# Design review: a helical minibinder against a protein adenylyltransferase

The binder covers a mostly helical surface of its target, a protein adenylyltransferase. A hydrophobic patch of leucine, isoleucine and phenylalanine is edged by polar residues, and a second patch presents alanine, proline and tyrosine.

Target sequence: MKSITEIKRILQNEIPSLKEKYYVKEIGIFGSFVRGEQNHKSDLDIIVEFAKPIGLLKFIHLENYLHELLGMKIDLVTKTALKPYIGQRILQEVVYI

Starting binder, 74 residues: MEPTPEQDEIIGKILLEAFALYLKAKRGLSDLMNNHPGVSQETLERIASALEVYEAGVVAAATRLSERIERRNQ

Computed backbone of the complex, before any changes:
Amino acid sequence: MKSITEIKRILQNEIPSLKEKYYVKEIGIFGSFVRGEQNHKSDLDIIVEFAKPIGLLKFIHLENYLHELLGMKIDLVTKTALKPYIGQRILQEVVYI
Amino acid sequence: MEPTPEQDEIIGKILLEAFALYLKAKRGLSDLMNNHPGVSQETLERIASALEVYEAGVVAAATRLSERIERRNQ
Repeated sequence: MKSITEIKRILQNEIPSLKEKYYVKEIGIFGSFVRGEQNHKSDLDIIVEFAKPIGLLKFIHLENYLHELLGMKIDLVTKTALKPYIGQRILQEVVYI
Repeated sequence: MEPTPEQDEIIGKILLEAFALYLKAKRGLSDLMNNHPGVSQETLERIASALEVYEAGVVAAATRLSERIERRNQ
């Protein structure tokens, strides 16, 4: 199981590709890995914001790409979906790359 | 007539459940894409369009709830 430090390093190296291929404007980590509560079954929770809309299928392709890149099950969510009442607590803990 | 704070608590619970259902459906679409190569791109796009509309509706309602709560706290 990769550490949060190693995950951050891998994502930092990928930022140019994520921006070019998927229009990623901002990407961060939240949830159990940030709180140190992860176990071997934990998904990696990633928050993303796009410079322009990409659609749900390309969003899922991105989630799959991150799964392959990190070797971990990914739960990818948009910042827009989390900003309302649903995700306000989550936004307080995000570690942006 | 706007909802009361007590009604907003109920609305918030409904929206959290609706968003959880969206996440389950998204996972199912990912499974279909990844593990069922015979499914046409057209079918995937129809399902994706339906889920995009659903998610947008949940987020819009949650945004209105958030704004109402914020106004009460000012």

The binder uses two helices. Its Lys26, Leu29 and Met33 in helix 1, and Leu44, Ala48, Leu51 and Glu52 in helix 2, gather around the patch formed by target Leu56, Leu57, Phe59 and Ile60. Binder Leu16, Phe19, Val59 and Ala62 cover target Ala81, Pro84 and Tyr85. Every structure and binding outcome here comes from computation, with nothing measured experimentally.

## 1. Phe19 to Val and Glu52 to Arg

Mutating Phe19 to Val and Glu52 to Arg makes predicted binding much weaker than in the starting design. Phe19 in helix 1 rests on target Ala81, while Glu52 lies against target Leu56 and hydrogen-bonds to its backbone. Valine has less reach and arginine cannot replace glutamate as an acceptor, but the variant has no reliable modelled placement, and either mutation could be responsible.

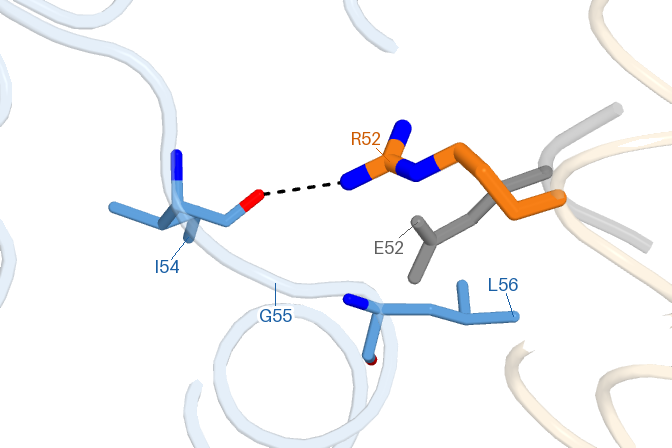
Glu52 to Arg near target Ile54, Gly55 and Leu56, with the old side chain gray, the new one orange and target residues blue. Each close-up shows one of several predicted models, with close polar atoms joined by dashes; the discussion ignores those that don't recur across predictions.

## 2. Ser66 to Ala

Ser66 to Ala leaves predicted binding about the same. Both small side chains only graze target Pro84 from helix 2, suggesting that the serine hydroxyl contributes little. The mutation is not kept.

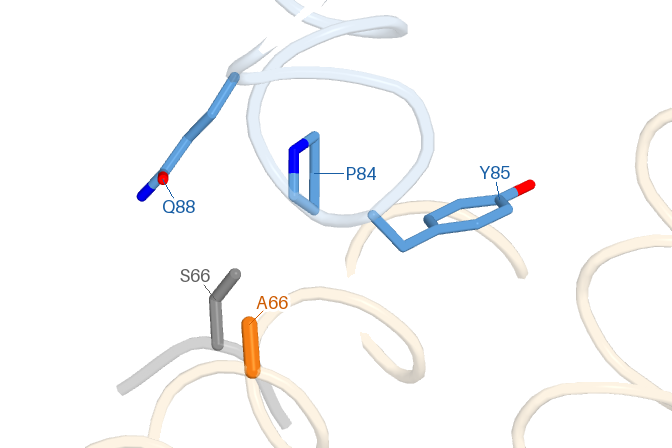
Ser66 to Ala beside target Pro84, Tyr85 and Gln88.

## 3. Ser40 to Asp

With Ser40 to Asp, computed binding is essentially unchanged. Neither residue makes lasting contact with the target from this loop, so the added charge probably has no partner there. Serine stays.

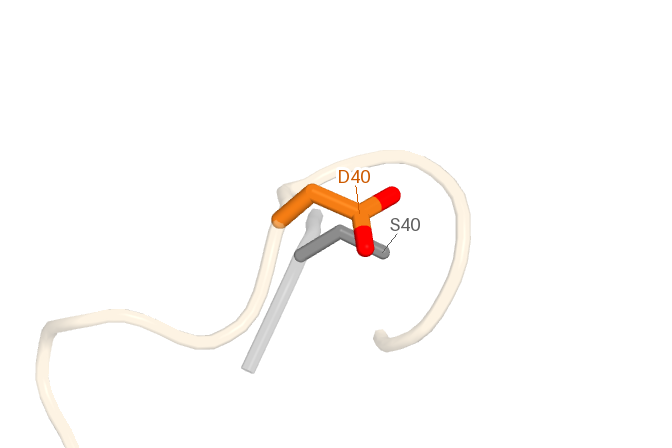
Ser40 to Asp, with no target residue near enough to show.

## 4. Ser30 to Arg

Ser30 to Arg makes no appreciable difference to predicted binding. Serine in helix 1 only brushes target Ile60 and Asn64. Arginine leans on target Ile60, forms a salt bridge with Glu63 and hydrogen-bonds to the Ile74 backbone, while binder Leu29 loses target Leu57. That loss, or the cost of ordering a flexible side chain, may offset the gains. The starting design remains the current lead.

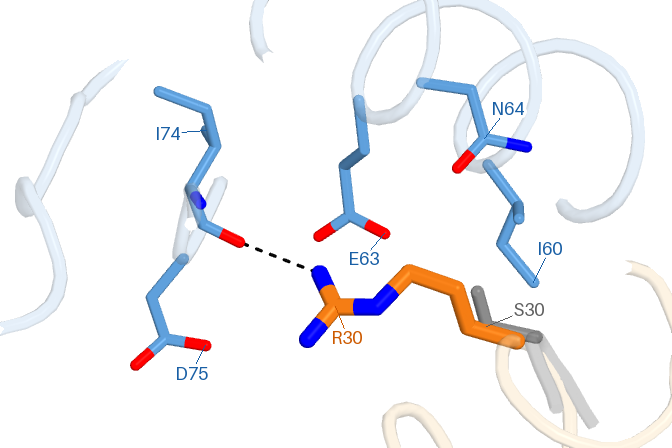
Ser30 to Arg among target Ile60, Glu63, Asn64, Ile74 and Asp75.

## 5. Lys26 to Tyr

Changing Lys26 to Tyr gives stronger predicted binding. Lysine lies across target Leu56, Phe59 and Ile60, with a salt bridge to Glu63 and a hydrogen bond to the Leu76 backbone. Tyrosine keeps the hydrophobic contacts and exchanges those polar links for packing and a hydrogen bond with Glu63. A ring tipped with a hydroxyl plausibly suits this nonpolar patch with its acidic edge.

Elsewhere, binder Arg27 now pairs with target Glu63, Ser30 meets target Ile60 and Val59 reaches target Thr80, although Phe19 leaves target Ala81. This variant becomes the current lead.

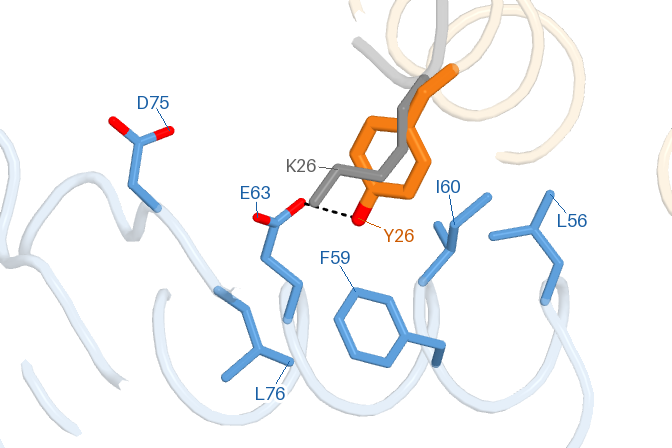
Lys26 to Tyr with target Leu56, Phe59, Ile60, Glu63, Asp75 and Leu76.

## 6. Leu44 to Ile

Leu44 to Ile sharply weakens modelled binding. Either isomer touches target Leu57, but binder Leu29 loses that residue and Met33 loses target His61, even as Phe19 regains target Ala81. Branching closer to the backbone may disturb how the binder's helices fit together over the patch. Leucine is retained.

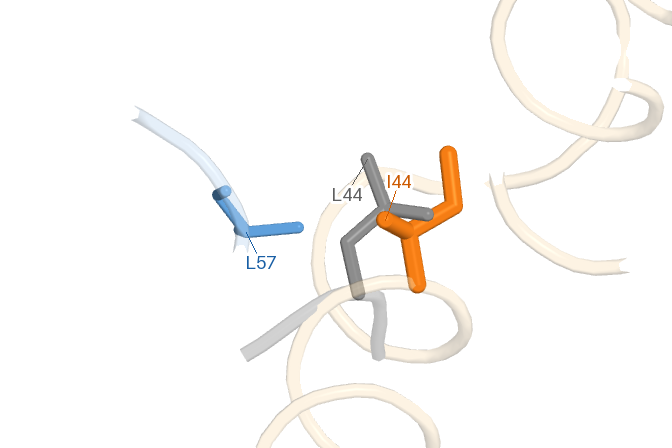
Leu44 to Ile next to target Leu57.

## 7. Leu16 to Val and Ser66 to Arg

Together, Leu16 to Val and Ser66 to Arg strengthen predicted binding. Valine preserves the helix 1 contact with target Tyr85, and the backbone of binder Leu15 gains a hydrogen bond to that tyrosine. Arginine reaches the backbone of target Pro84 and donates a hydrogen bond where serine had no persistent contact. These bonds may secure this end of the interface, though the variant cannot separate the mutations. Both enter the current lead.

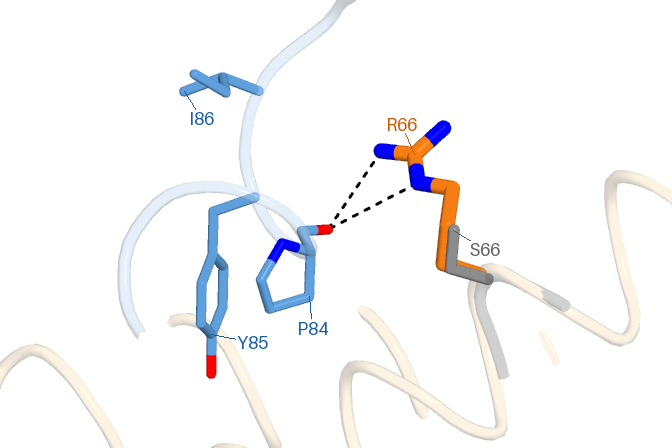
Ser66 to Arg alongside target Pro84, Tyr85 and Ile86.

## 8. Tyr26 to Val and Leu29 to Val

The variant carrying Tyr26 to Val and Leu29 to Val is predicted to bind far more weakly. Position 26 loses target Phe59 and Glu63, and position 29 loses target Leu56 and Leu57. Binder Val59 also leaves target Thr80, while Glu52 picks up target Gly55. The valines seem too short to cover the patch, though their individual costs are unknown. Neither is kept.

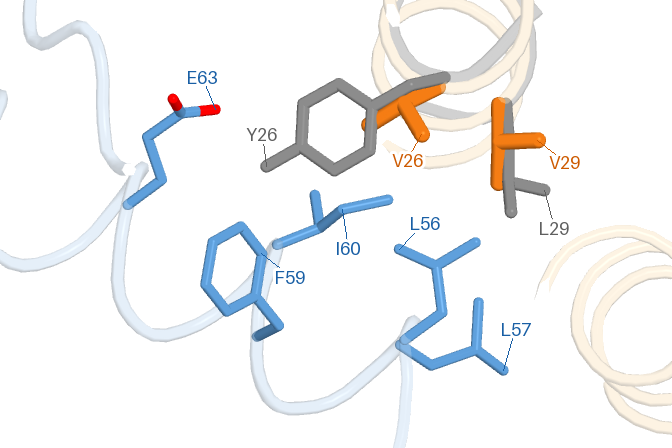
Tyr26 to Val and Leu29 to Val facing target Leu56, Leu57, Phe59, Ile60 and Glu63.

## 9. Leu29 to Val and Arg66 to Leu

Pairing Leu29 to Val with Arg66 to Leu leaves computed binding much weaker than the current lead's. Val29 again holds only target Ile60. Leu66 skims target Lys83 and Pro84 without a hydrogen bond, and binder Leu15 and Val16 both lose target Tyr85. Contacts thin out on both patches, so either mutation could contribute, and the pair is dropped.

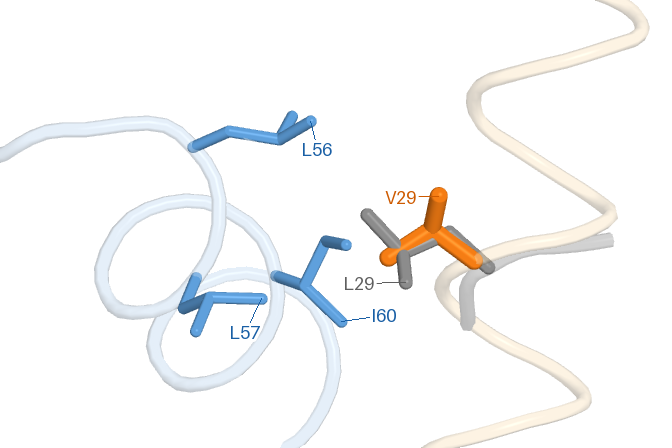
Leu29 to Val opposite target Leu56, Leu57 and Ile60.

## 10. Arg27 to Gly and Ala62 to Val

With Arg27 to Gly and Ala62 to Val, predicted binding is far weaker. Glycine removes salt bridges to target Glu63 and Asp75 and may destabilize helix 1. In helix 2, valine touches target Pro84 and Tyr85 as alanine does, but its bulk could shift the fit. Binder Leu15, Ser30 and Val59 also lose contacts. Neither mutation can be singled out, and neither is carried forward.

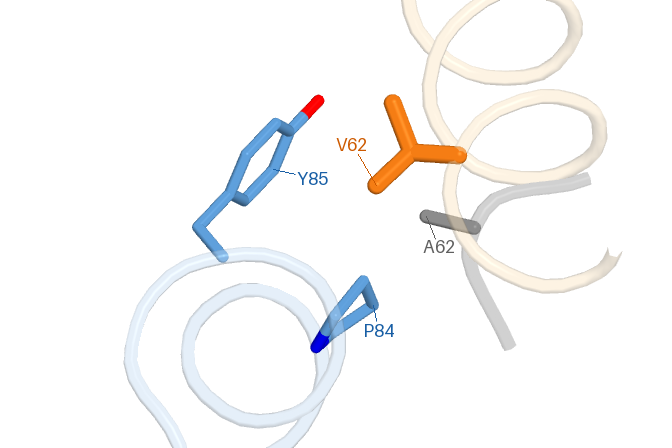
Ala62 to Val against target Pro84 and Tyr85.

## 11. Arg66 to Leu

Arg66 to Leu alone greatly weakens predicted binding. Leucine sits against target Pro84 but cannot hydrogen-bond to its backbone, and binder Leu15 and Val16 again lose target Tyr85. Arginine's long, polar side chain appears to support this region, so it stays. This mutation could account for variant 9 without any cost from Val29.

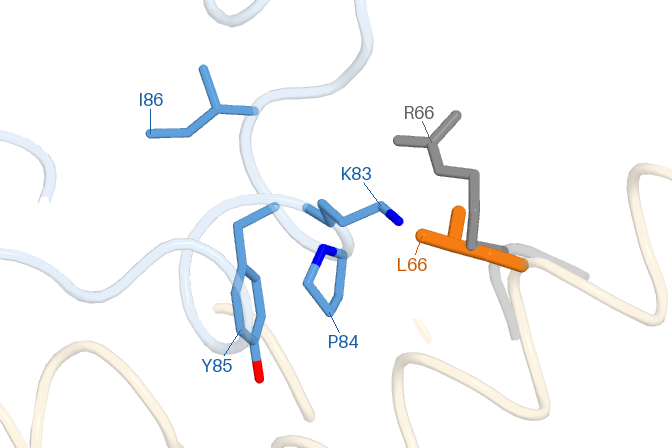
Arg66 to Leu near target Lys83, Pro84, Tyr85 and Ile86.

## 12. Asn34 to Met

Asn34 to Met yields weaker modelled binding. A hydrogen bond from helix 1 to target Asn64 gives way to simple packing. Binder Ser30 also loses target Ile60, and Leu15 and Val16 lose target Tyr85. The target's amide probably prefers a polar partner, and the current lead keeps asparagine.

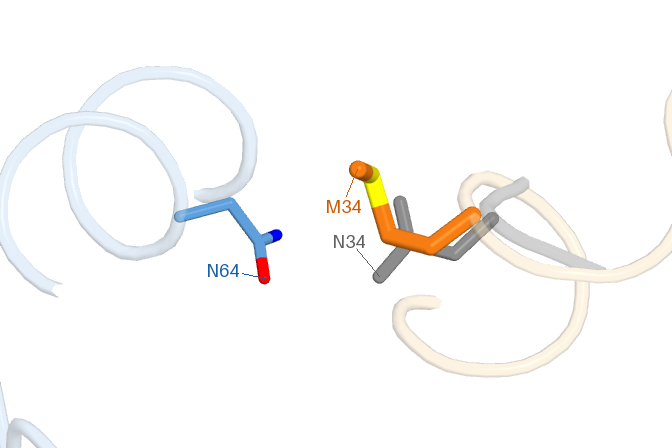
Asn34 to Met beside target Asn64.

## 13. Tyr26 to Trp

After mutation of Tyr26 to Trp, expected binding is much weaker. Tyrosine fits against target Leu56, Phe59 and Ile60 while hydrogen-bonding to Glu63. Tryptophan is larger and lacks the hydroxyl, so it may not fit, but the modelled complex is too uncertain to show its contacts. Tyrosine remains.

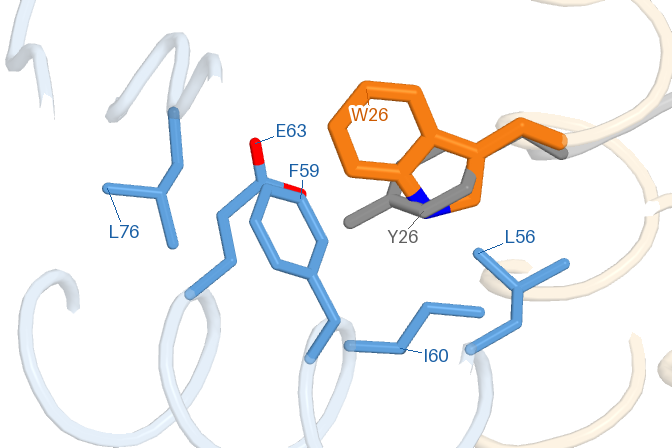
Tyr26 to Trp among target Leu56, Phe59, Ile60, Glu63 and Leu76.

## 14. Ala48 to Met

Ala48 to Met makes predicted binding far weaker and is set aside. Alanine nestles against target Leu56 and Leu57, where a long side chain may force the surfaces apart. Crowding is only an inference, since the variant cannot be placed reliably on the target.

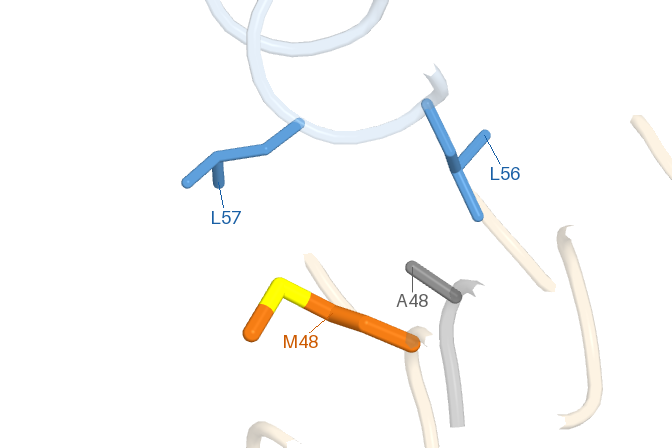
Ala48 to Met next to target Leu56 and Leu57.

## 15. Leu51 to Pro

Leu51 to Pro produces much weaker computed binding. Leucine contacts target Leu56, whereas the proline variant has no dependable bound model. Proline lacks a backbone amide hydrogen and probably distorts helix 2, besides removing leucine's hydrophobic reach. The current lead stands.

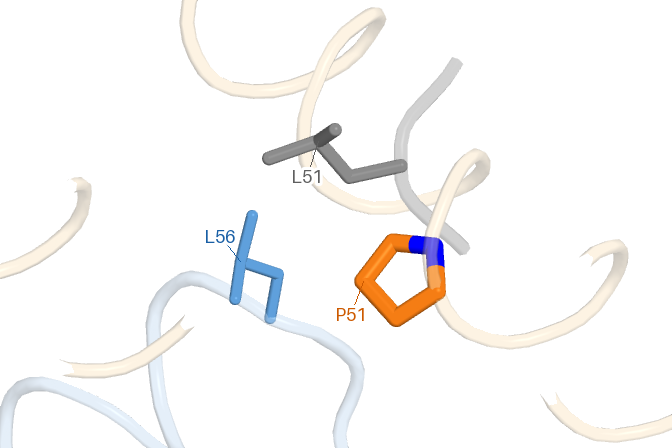
Leu51 to Pro by target Leu56.

## 16. Leu65 to Asn

With Leu65 to Asn, predicted binding is stronger, and the mutation is kept. Neither side chain at this helix 2 position consistently touches the target, so the contacts do not explain the gain.

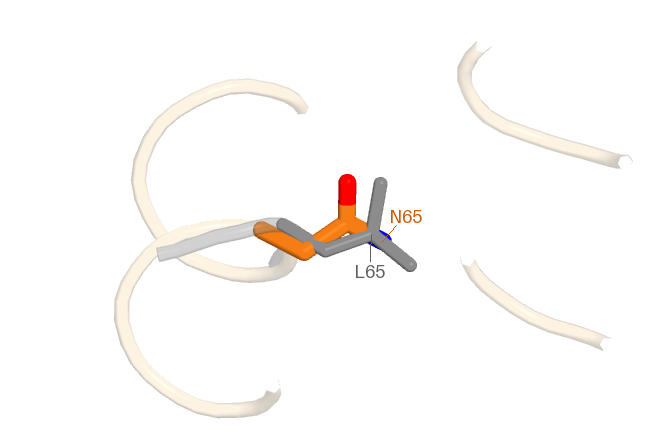
Leu65 to Asn, with no target residue close enough to draw.

## The resulting design and what the target wants

Variant 16 is the best overall, combining Leu16 to Val, Lys26 to Tyr, Leu65 to Asn and Ser66 to Arg. Its interface is modelled with confidence, and its predicted binding is much stronger than the starting design's.

Final sequence: MEPTPEQDEIIGKILVEAFALYLKAYRGLSDLMNNHPGVSQETLERIASALEVYEAGVVAAATRNRERIERRNQ

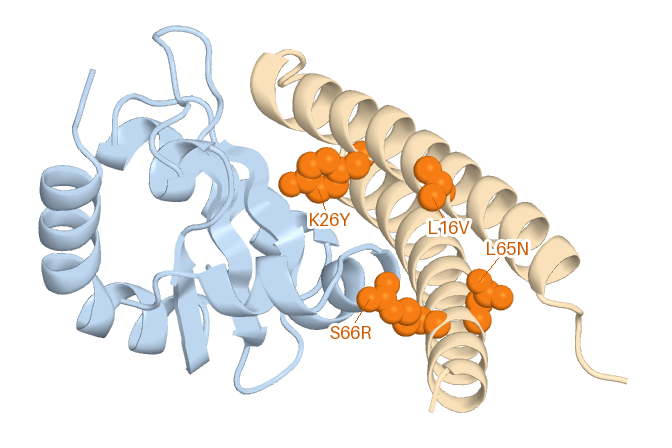
The final complex, with the target pale blue, the binder pale orange and side chains that differ from the start as orange spheres.

The predictions favor close hydrophobic coverage of target Leu56, Leu57, Phe59 and Ile60. Tyrosine at binder position 26 does better than lysine or tryptophan, leucine beats isoleucine at 44, small alanine suits 48, and helix-compatible leucine suits 51. Binder Leu29, Met33 and Glu52 complete this cover, though none is tested alone. Along the polar edge, the favored design has Asn34 hydrogen-bonding to target Asn64 and Arg27 pairing with target Glu63 and Asp75.

Around target Pro84 and Tyr85, it uses the nonpolar binder residues Val16, Phe19 and Ala62, together with Arg66. Arginine is clearly preferred to leucine there, although in the final model it rests against Pro84 without the earlier hydrogen bond, so that bond may not be the whole explanation.

The predictions argue against bulk at 48, proline at 51, methionine at 34 and shortening 26 and 29 together. They also give no reward for the added contacts of arginine at 30, so each mutation is best judged by its effect on the whole interface.